An arginine sits near the start of a helix in this target, just past a glycine-containing loop, and its long, positively charged side chain is the landmark of the site. The target is acylphosphatase from Pseudomonadota, a small enzyme that hydrolyzes acyl phosphates.

Target sequence: MIARRYRVSGRVQGVSFRAWLQDEARHAGLAGWCRNRLDGSVETVLCGGEGDVAAMAARLQQGPSHAKVEQVEDLGETDLVDGDFEIRPTG

The binder is a minibinder of 67 residues, with this starting sequence: QRTYSKEEVDDLGDYAYGLYKKALDNGASEEAKEFYELVIGVYIKSPDEDPSVIYNAIREIIERFLQ

In silico complex, binder last:
Amino acid sequence: MIARRYRVSGRVQGVSFRAWLQDEARHAGLAGWCRNRLDGSVETVLCGGEGDVAAMAARLQQGPSHAKVEQVEDLGETDLVDGDFEIRPTG
Amino acid sequence: QRTYSKEEVDDLGDYAYGLYKKALDNGASEEAKEFYELVIGVYIKSPDEDPSVIYNAIREIIERFLQ
Repeated sequence: MIARRYRVSGRVQGVSFRAWLQDEARHAGLAGWCRNRLDGSVETVLCGGEGDVAAMAARLQQGPSHAKVEQVEDLGETDLVDGDFEIRPTG
Repeated sequence: QRTYSKEEVDDLGDYAYGLYKKALDNGASEEAKEFYELVIGVYIKSPDEDPSVIYNAIREIIERFLQ
């Protein structure tokens, strides 16, 4: 079990990135969360098996079909997260 | 007349995505794709538009889809 934090930049708000990510993460059995940031990016924590986290992080490069992801920054390991994958308030 | 924030528009978009995915999973893929293209079209073609105008447009699309 690991948890890693990412910042996703580009045209990633207003294209249902958060809902897409929640759906994908839940289907992959990952815990964590995502939220829109005031700077226009999406922040996420992916928590689960190391391989599952890595696979989901790679999918962030694509996003949903109408997103244009320009950068995925790996912000490093963070505290483990219990429960289902949730969308958090913008901050 | 109520006004809506950018965050409320984005949340409504997330709700619409859920409706789209549920319709896809239920086999209504042509209808789901048409619905979601209309929703995304509002977002993409009007990036500087008043959030309240965007919200109301998306809500109308959702209401029509749920009829």

Every structure and outcome here is computed, and none comes from a laboratory measurement. The starting design is the first running best, although it has no reliably predicted position on the target. Each mutant is made from the running best and compared with it.

## Mutant 1: position 10

Mutating aspartate 10 to serine, in the binder's first helix, reduces predicted binding. The mutation removes a negative charge and shortens the side chain. Neither version is placed on the target with confidence, so there are no dependable contacts to explain the difference. The starting design stays.

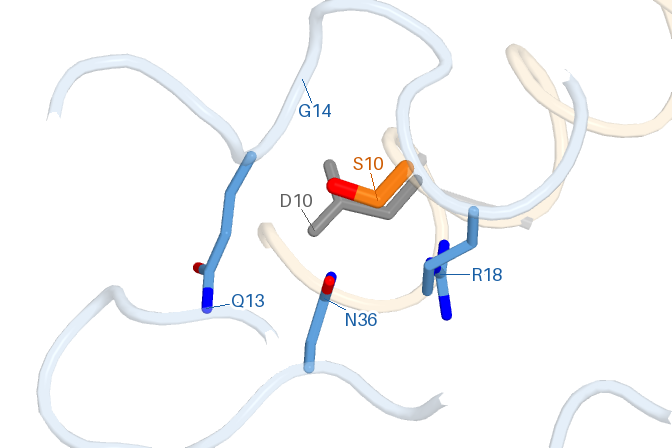
Aspartate 10 to serine is shown with the target's Gln13, Gly14, Arg18 and Asn36, with the old side chain in gray, the new one in orange and target residues in blue. Only one of the repeated predictions is pictured each time, with dashes for its possible hydrogen bonds; only those that persist from model to model count as bonds in the text.

## Mutant 2: position 44

With isoleucine 44 changed to valine in the second helix, predicted binding is essentially unchanged. Valine is similarly hydrophobic and one carbon smaller. The complex remains uncertain either way, so we learn little about this position, and isoleucine is kept.

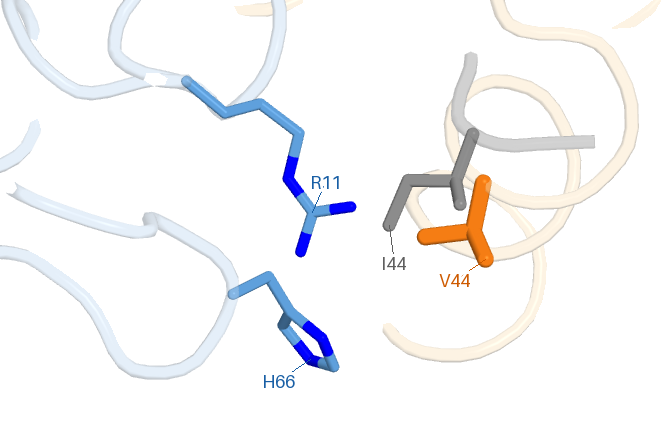
Isoleucine 44 to valine is shown with the target's Arg11 and His66.

## Mutant 3: positions 13 and 43

This mutant combines glycine 13 to alanine in the first helix with tyrosine 43 to serine in the second, and predicted affinity rises sharply. A well-defined complex now appears. The backbone of the binder's Ala13 hydrogen bonds to the target's Ser16, and the binder's Ser43 hydrogen bonds to the backbone of the target's Gly14.

Alanine generally stabilizes a helix better than glycine, and a small serine may let the target's loop approach where tyrosine would crowd it. Because the mutations arrive together, we cannot credit either alone. Both enter the running best.

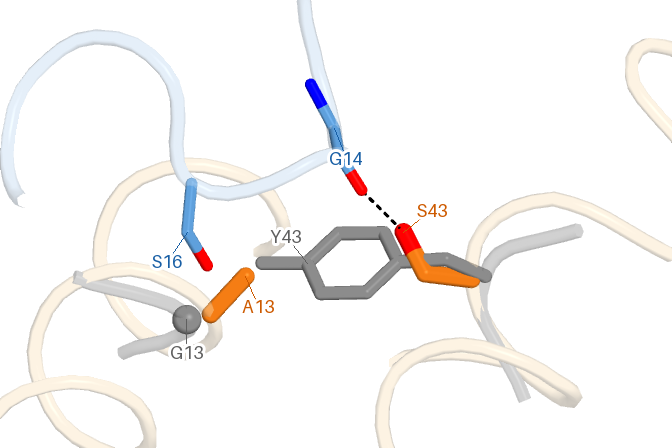
Glycine 13 to alanine and tyrosine 43 to serine are shown with the target's Gly14 and Ser16.

## Mutant 4: position 40

Changing isoleucine 40 to threonine causes a large decrease in predicted affinity. From the second helix, Ile40 rests against the target's Val15 and His66, whereas the mutant has no dependable placement. Threonine keeps the branched shape but is smaller and polar, which probably suits this nonpolar contact poorly. Ile40 stays.

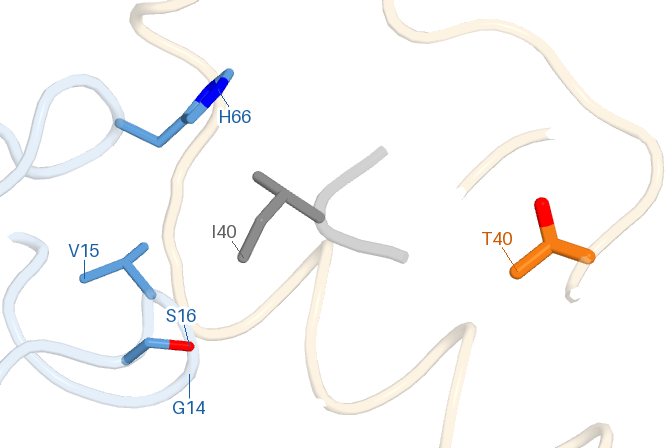
Isoleucine 40 to threonine is laid onto the earlier design's pose, beside the target's Val15 and His66.

## Mutant 5: position 6

Predicted affinity falls when lysine 6, in the first helix, becomes glutamine. The lysine hydrogen bonds to the target's Gln13, while the replacement finds no lasting partner. Glutamine can also donate hydrogen bonds, so its shorter reach or lack of charge may be the difficulty. The running best keeps Lys6.

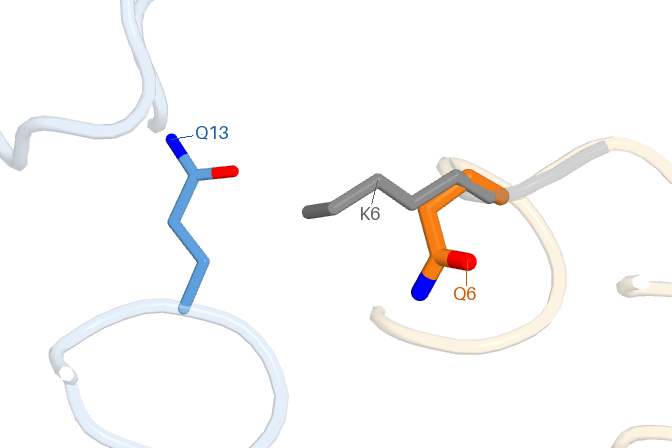
Lysine 6 to glutamine is shown with the target's Gln13.

## Mutant 6: position 36

Replacing tyrosine 36 with lysine greatly reduces predicted binding. The tyrosine, on the second helix, hydrogen bonds to the target's Ser16, and with lysine the whole arrangement becomes uncertain. A rigid ring holds its hydroxyl in a defined place, which a flexible, charged chain presumably cannot imitate. The mutation is dropped.

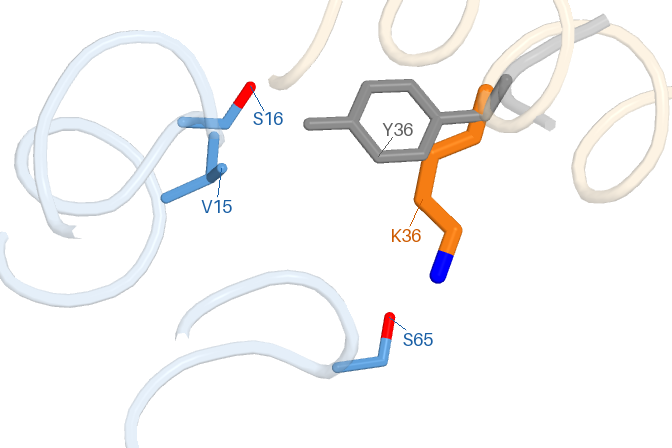
Tyrosine 36 to lysine is shown with the target's Val15, Ser16 and Ser65.

## Mutant 7: position 40

Isoleucine 40 to leucine makes predicted affinity fall steeply. The packing against the target's Val15 and His66 gives way to an unresolved complex. Leucine has the same size and nonpolar character as isoleucine but branches one carbon farther out. Taken with threonine, this suggests that the position needs both a hydrophobic surface and a particular shape. Isoleucine remains.

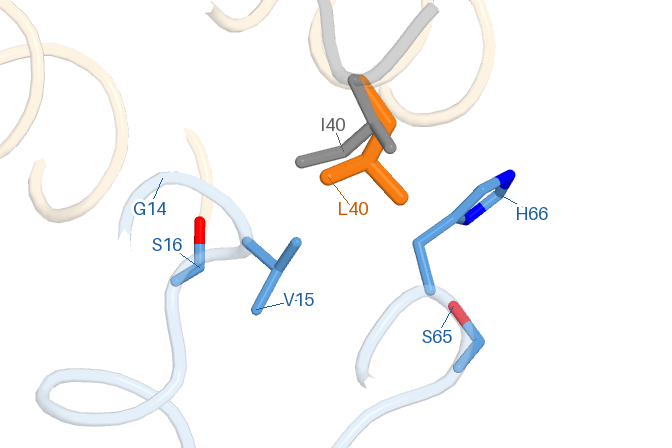
Isoleucine 40 to leucine is shown with the target's Val15, Ser16 and His66.

## Mutant 8: position 14

When aspartate 14 in the first helix becomes leucine, predicted binding is strongly reduced. The aspartate lies against the target's Arg18 and Ala19, forming a salt bridge with the arginine and a hydrogen bond with the alanine's backbone. Backbone NH groups at the start of a helix often lack partners, so a carboxylate suits this spot. Leucine can make neither polar interaction, a likely reason the mutant has no clear binding position. Asp14 is retained.

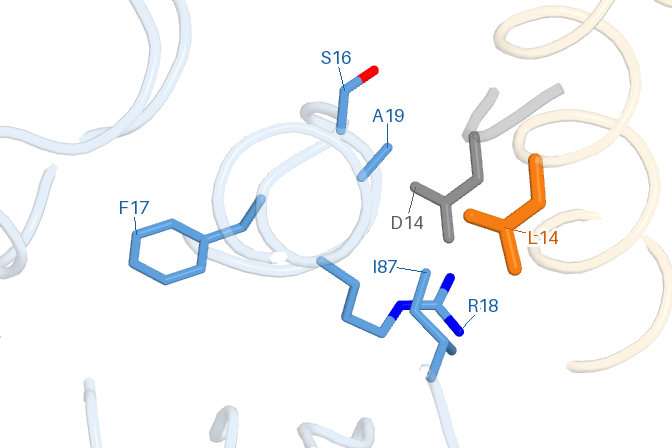
Aspartate 14 to leucine is shown with the target's Phe17, Arg18 and Ala19.

## Mutant 9: position 14

Mutating aspartate 14 to lysine lowers predicted affinity by a wide margin. Again the complex cannot be modelled reliably. Lysine puts a positive charge where the salt bridge to the target's Arg18 was, and it cannot accept the backbone hydrogen bond from Ala19. Repulsion may contribute, but the leucine result suggests that losing the carboxylate is enough. The running best stands.

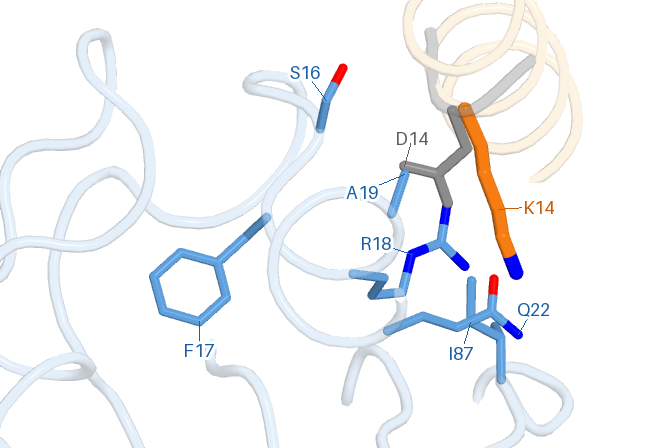
Aspartate 14 to lysine is laid onto the earlier design's pose, beside the target's Arg18 and Ala19.

## Mutant 10: position 10

Aspartate 10 to serine, now made alongside Ala13 and Ser43, greatly increases predicted affinity. Like the aspartate, the serine hydrogen bonds to the backbone of the target's Gly14 and, through its own backbone, to Arg18. The aspartate's bond to the target's Asn36 disappears, as does the one between the binder's Lys6 and the target's Gln13.

These losses do not explain the gain, though a small neutral residue may fit this arrangement more easily. The same mutation was unfavorable in the starting design, so its effect depends on the surrounding sequence. Ser10 is carried forward.

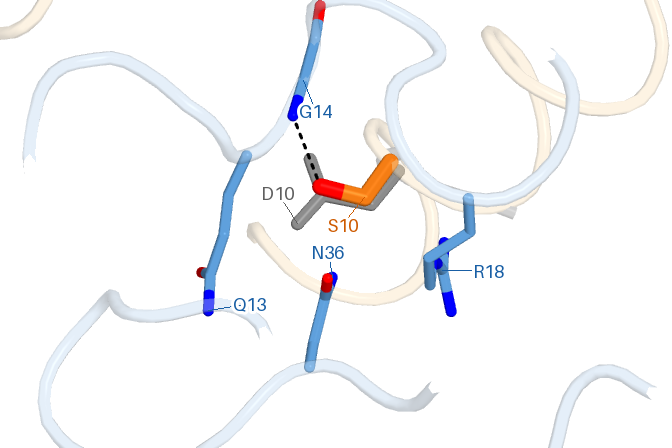
Aspartate 10 to serine is shown with the target's Gln13, Gly14, Arg18 and Asn36.

## Mutant 11: positions 13 and 14

Pairing alanine 13 to leucine with aspartate 14 to glutamine gives a large drop in predicted affinity. The complex loses definition, including the bond from Ala13 to the target's Ser16 and the hold of Asp14 on the target's Arg18 and Ala19. Leucine may crowd the loop, and neutral glutamine cannot form a salt bridge. Either could be responsible, and neither is kept.

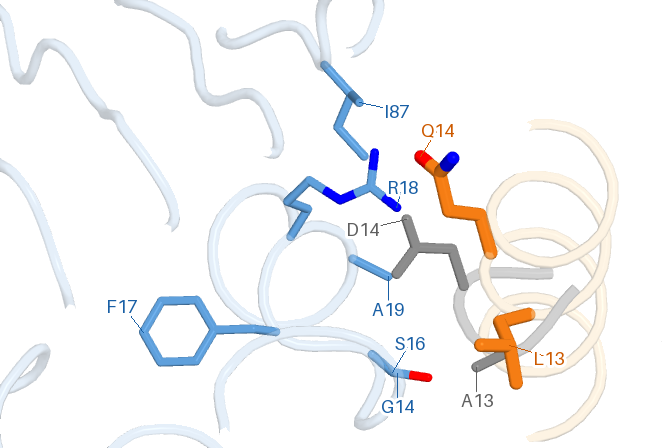
Alanine 13 to leucine and aspartate 14 to glutamine are shown with the target's Gly14, Ser16, Arg18 and Ala19.

## Mutant 12: positions 13 and 37

Here alanine 13 to glycine accompanies glutamate 37 to proline, and predicted binding is much reduced. Beforehand, Ala13 bonds to the target's Ser16, and Glu37, in the second helix, hydrogen bonds to the target's His66. Afterward no placement is trustworthy. Glycine and proline both tend to destabilize helices, and proline also removes the carboxylate, so the cause cannot be separated. Both mutations are discarded.

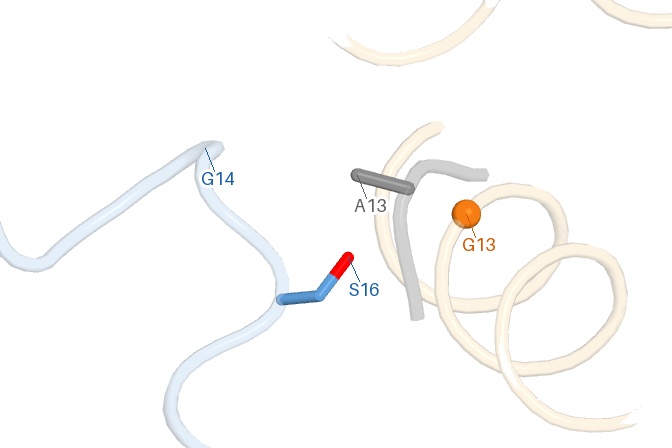
Alanine 13 to glycine is shown with the target's Gly14 and Ser16.

## Mutant 13: position 22

Swapping lysine 22 for arginine in the first helix leaves predicted affinity about level. Neither side chain keeps in contact with the target, and the charge is preserved, so the interface probably sees little difference. Lysine stays.

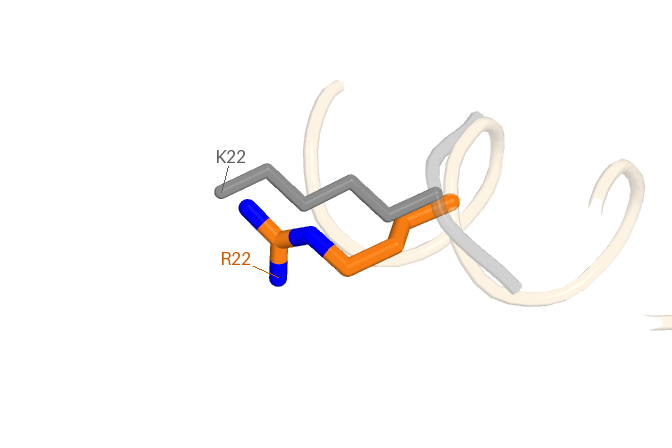
Lysine 22 to arginine is shown, with no target residue near enough to draw.

## Mutant 14: position 37

Predicted binding is improved by changing glutamate 37 to aspartate. Both residues hydrogen bond to the target's His66, so the contacts alone do not distinguish them. Aspartate has one fewer rotatable bond and may hold the same carboxylate in place at a smaller cost in flexibility. Asp37 joins the running best.

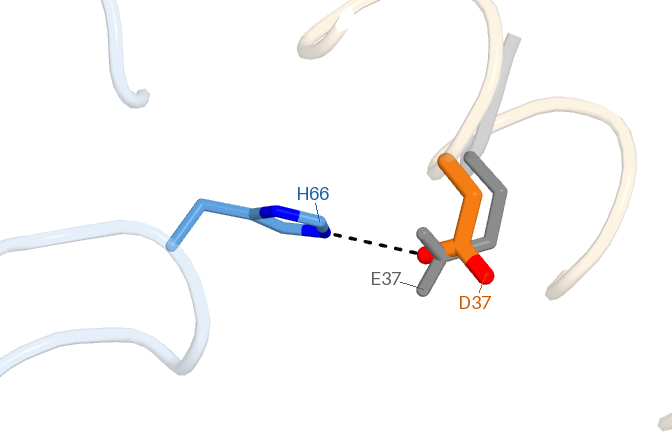
Glutamate 37 to aspartate is shown with the target's His66.

## Mutant 15: positions 14 and 40

Aspartate 14 to serine together with isoleucine 40 to leucine sharply decreases predicted affinity. The mutations disturb the contacts with the target's Arg18 and Ala19 on one side and Val15 and His66 on the other, and no convincing complex remains. Leucine was already very unfavorable alone, so this says little about serine itself. Neither is adopted.

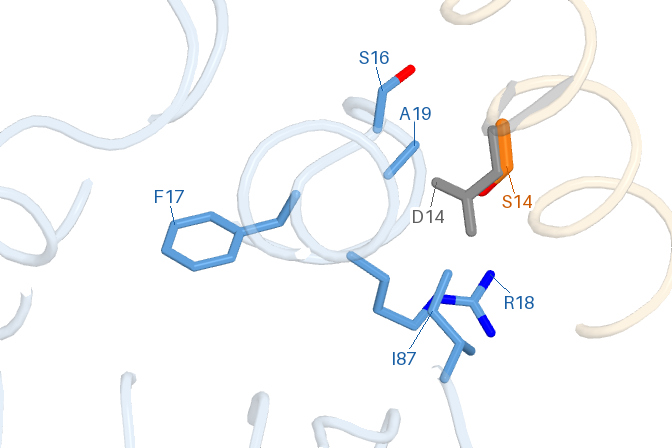
Aspartate 14 to serine is laid onto the earlier design's pose, beside the target's Arg18 and Ala19.

## Mutant 16: position 3

With threonine 3 mutated to isoleucine, predicted affinity rises. This position lies in a loop before the first helix, and neither residue touches the target consistently. Elsewhere, the binder's Tyr17 now packs against the target's Asp23, and its Asp37 against His66. Hydrogen bonds from the binder's Glu7 to the target's Asn36, and from its Ala13 to Ser16, are lost. The effect appears indirect, perhaps a small shift in how the helices sit. Ile3 is kept.

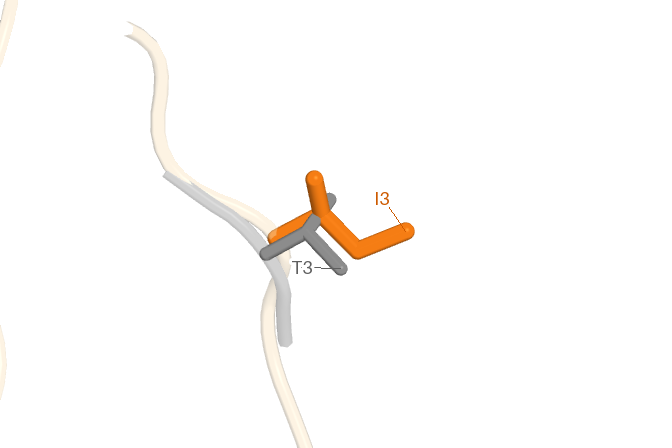
Threonine 3 to isoleucine is shown, with no target residue near enough to draw.

## Mutant 17: position 37

Changing aspartate 37 to asparagine brings a steep fall in predicted affinity. Aspartate both hydrogen bonds to and rests against the target's His66, while asparagine only grazes it. The binder's Ala13 regains its bond to the target's Ser16, but its Tyr17 no longer packs against Asp23. Since aspartate and asparagine are nearly the same size, and glutamate also makes the hydrogen bond, the carboxylate seems to be what matters. Asp37 remains.

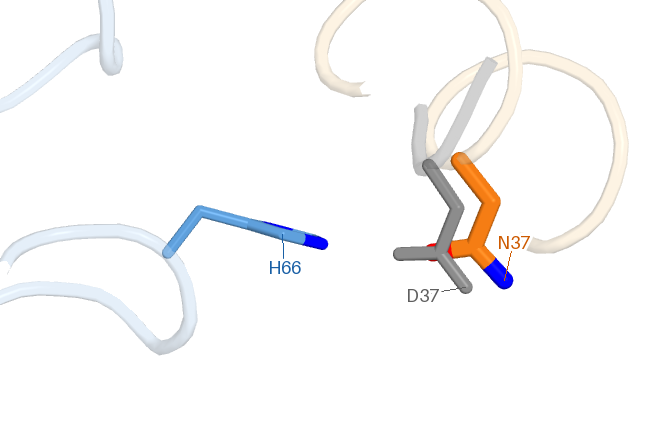
Aspartate 37 to asparagine is shown with the target's His66.

## Mutant 18: position 14

Predicted binding is greatly reduced when aspartate 14 becomes valine. Valine cannot supply the salt bridge to the target's Arg18 or the hydrogen bond to Ala19, and the binder's placement becomes uncertain. Every replacement tried here removes the carboxylate, the likeliest common explanation. Aspartate is kept.

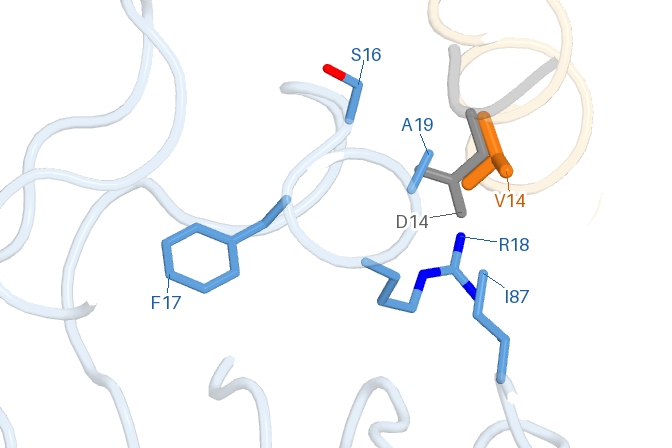
Aspartate 14 to valine is laid onto the earlier design's pose, beside the target's Arg18 and Ala19.

## What the target asks of a binder

The best design overall is mutant 16, which carries Ile3, Ser10, Ala13, Asp37 and Ser43. Its interface is predicted with confidence, and its predicted binding is far better than that of the start.

Final sequence: QRIYSKEEVSDLADYAYGLYKKALDNGASEEAKEFYDLVIGVSIKSPDEDPSVIYNAIREIIERFLQ

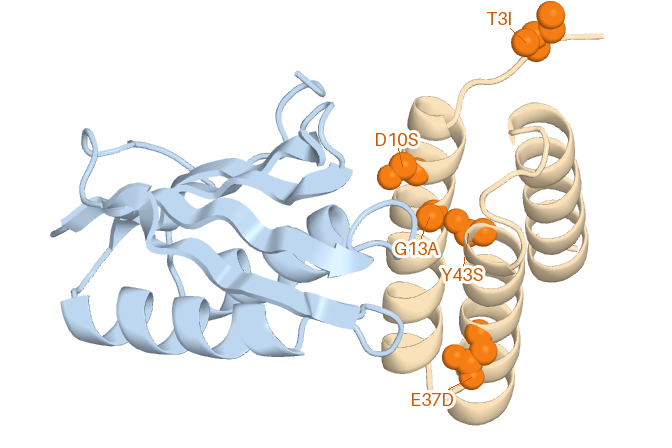
The final complex is shown with the target in pale blue, the binder in pale orange and the side chains that differ from the start as orange spheres.

On the binder's first helix, the predictions favor an aspartate at position 14, pairing with the target's Arg18 and accepting a backbone hydrogen bond from Ala19. Near the target's loop they favor small side chains: Ser10, which in the final complex bonds to Gly14, Arg18 and Asn36, and the combination of Ala13 and Ser43, both meeting Gly14. On the second helix they favor Ile40 against the target's Val15 and His66, a short acid at position 37 for His66, and Tyr36 bonding to Ser16 while resting on His66.

Other modelled contacts are untested in this complex. The binder's Asp11 and Lys21 form salt bridges with the target's Arg18 and Asp23, respectively. Its Tyr17 lies across Ser16, Ala19, Trp20 and Asp23, its Glu7 bonds to Thr90, and its Ile44 leans on Arg11.

The predictions argue against removing the negative charge at binder positions 14 or 37, putting lysine in place of Tyr36, or altering Ile40, even to a residue as similar as leucine.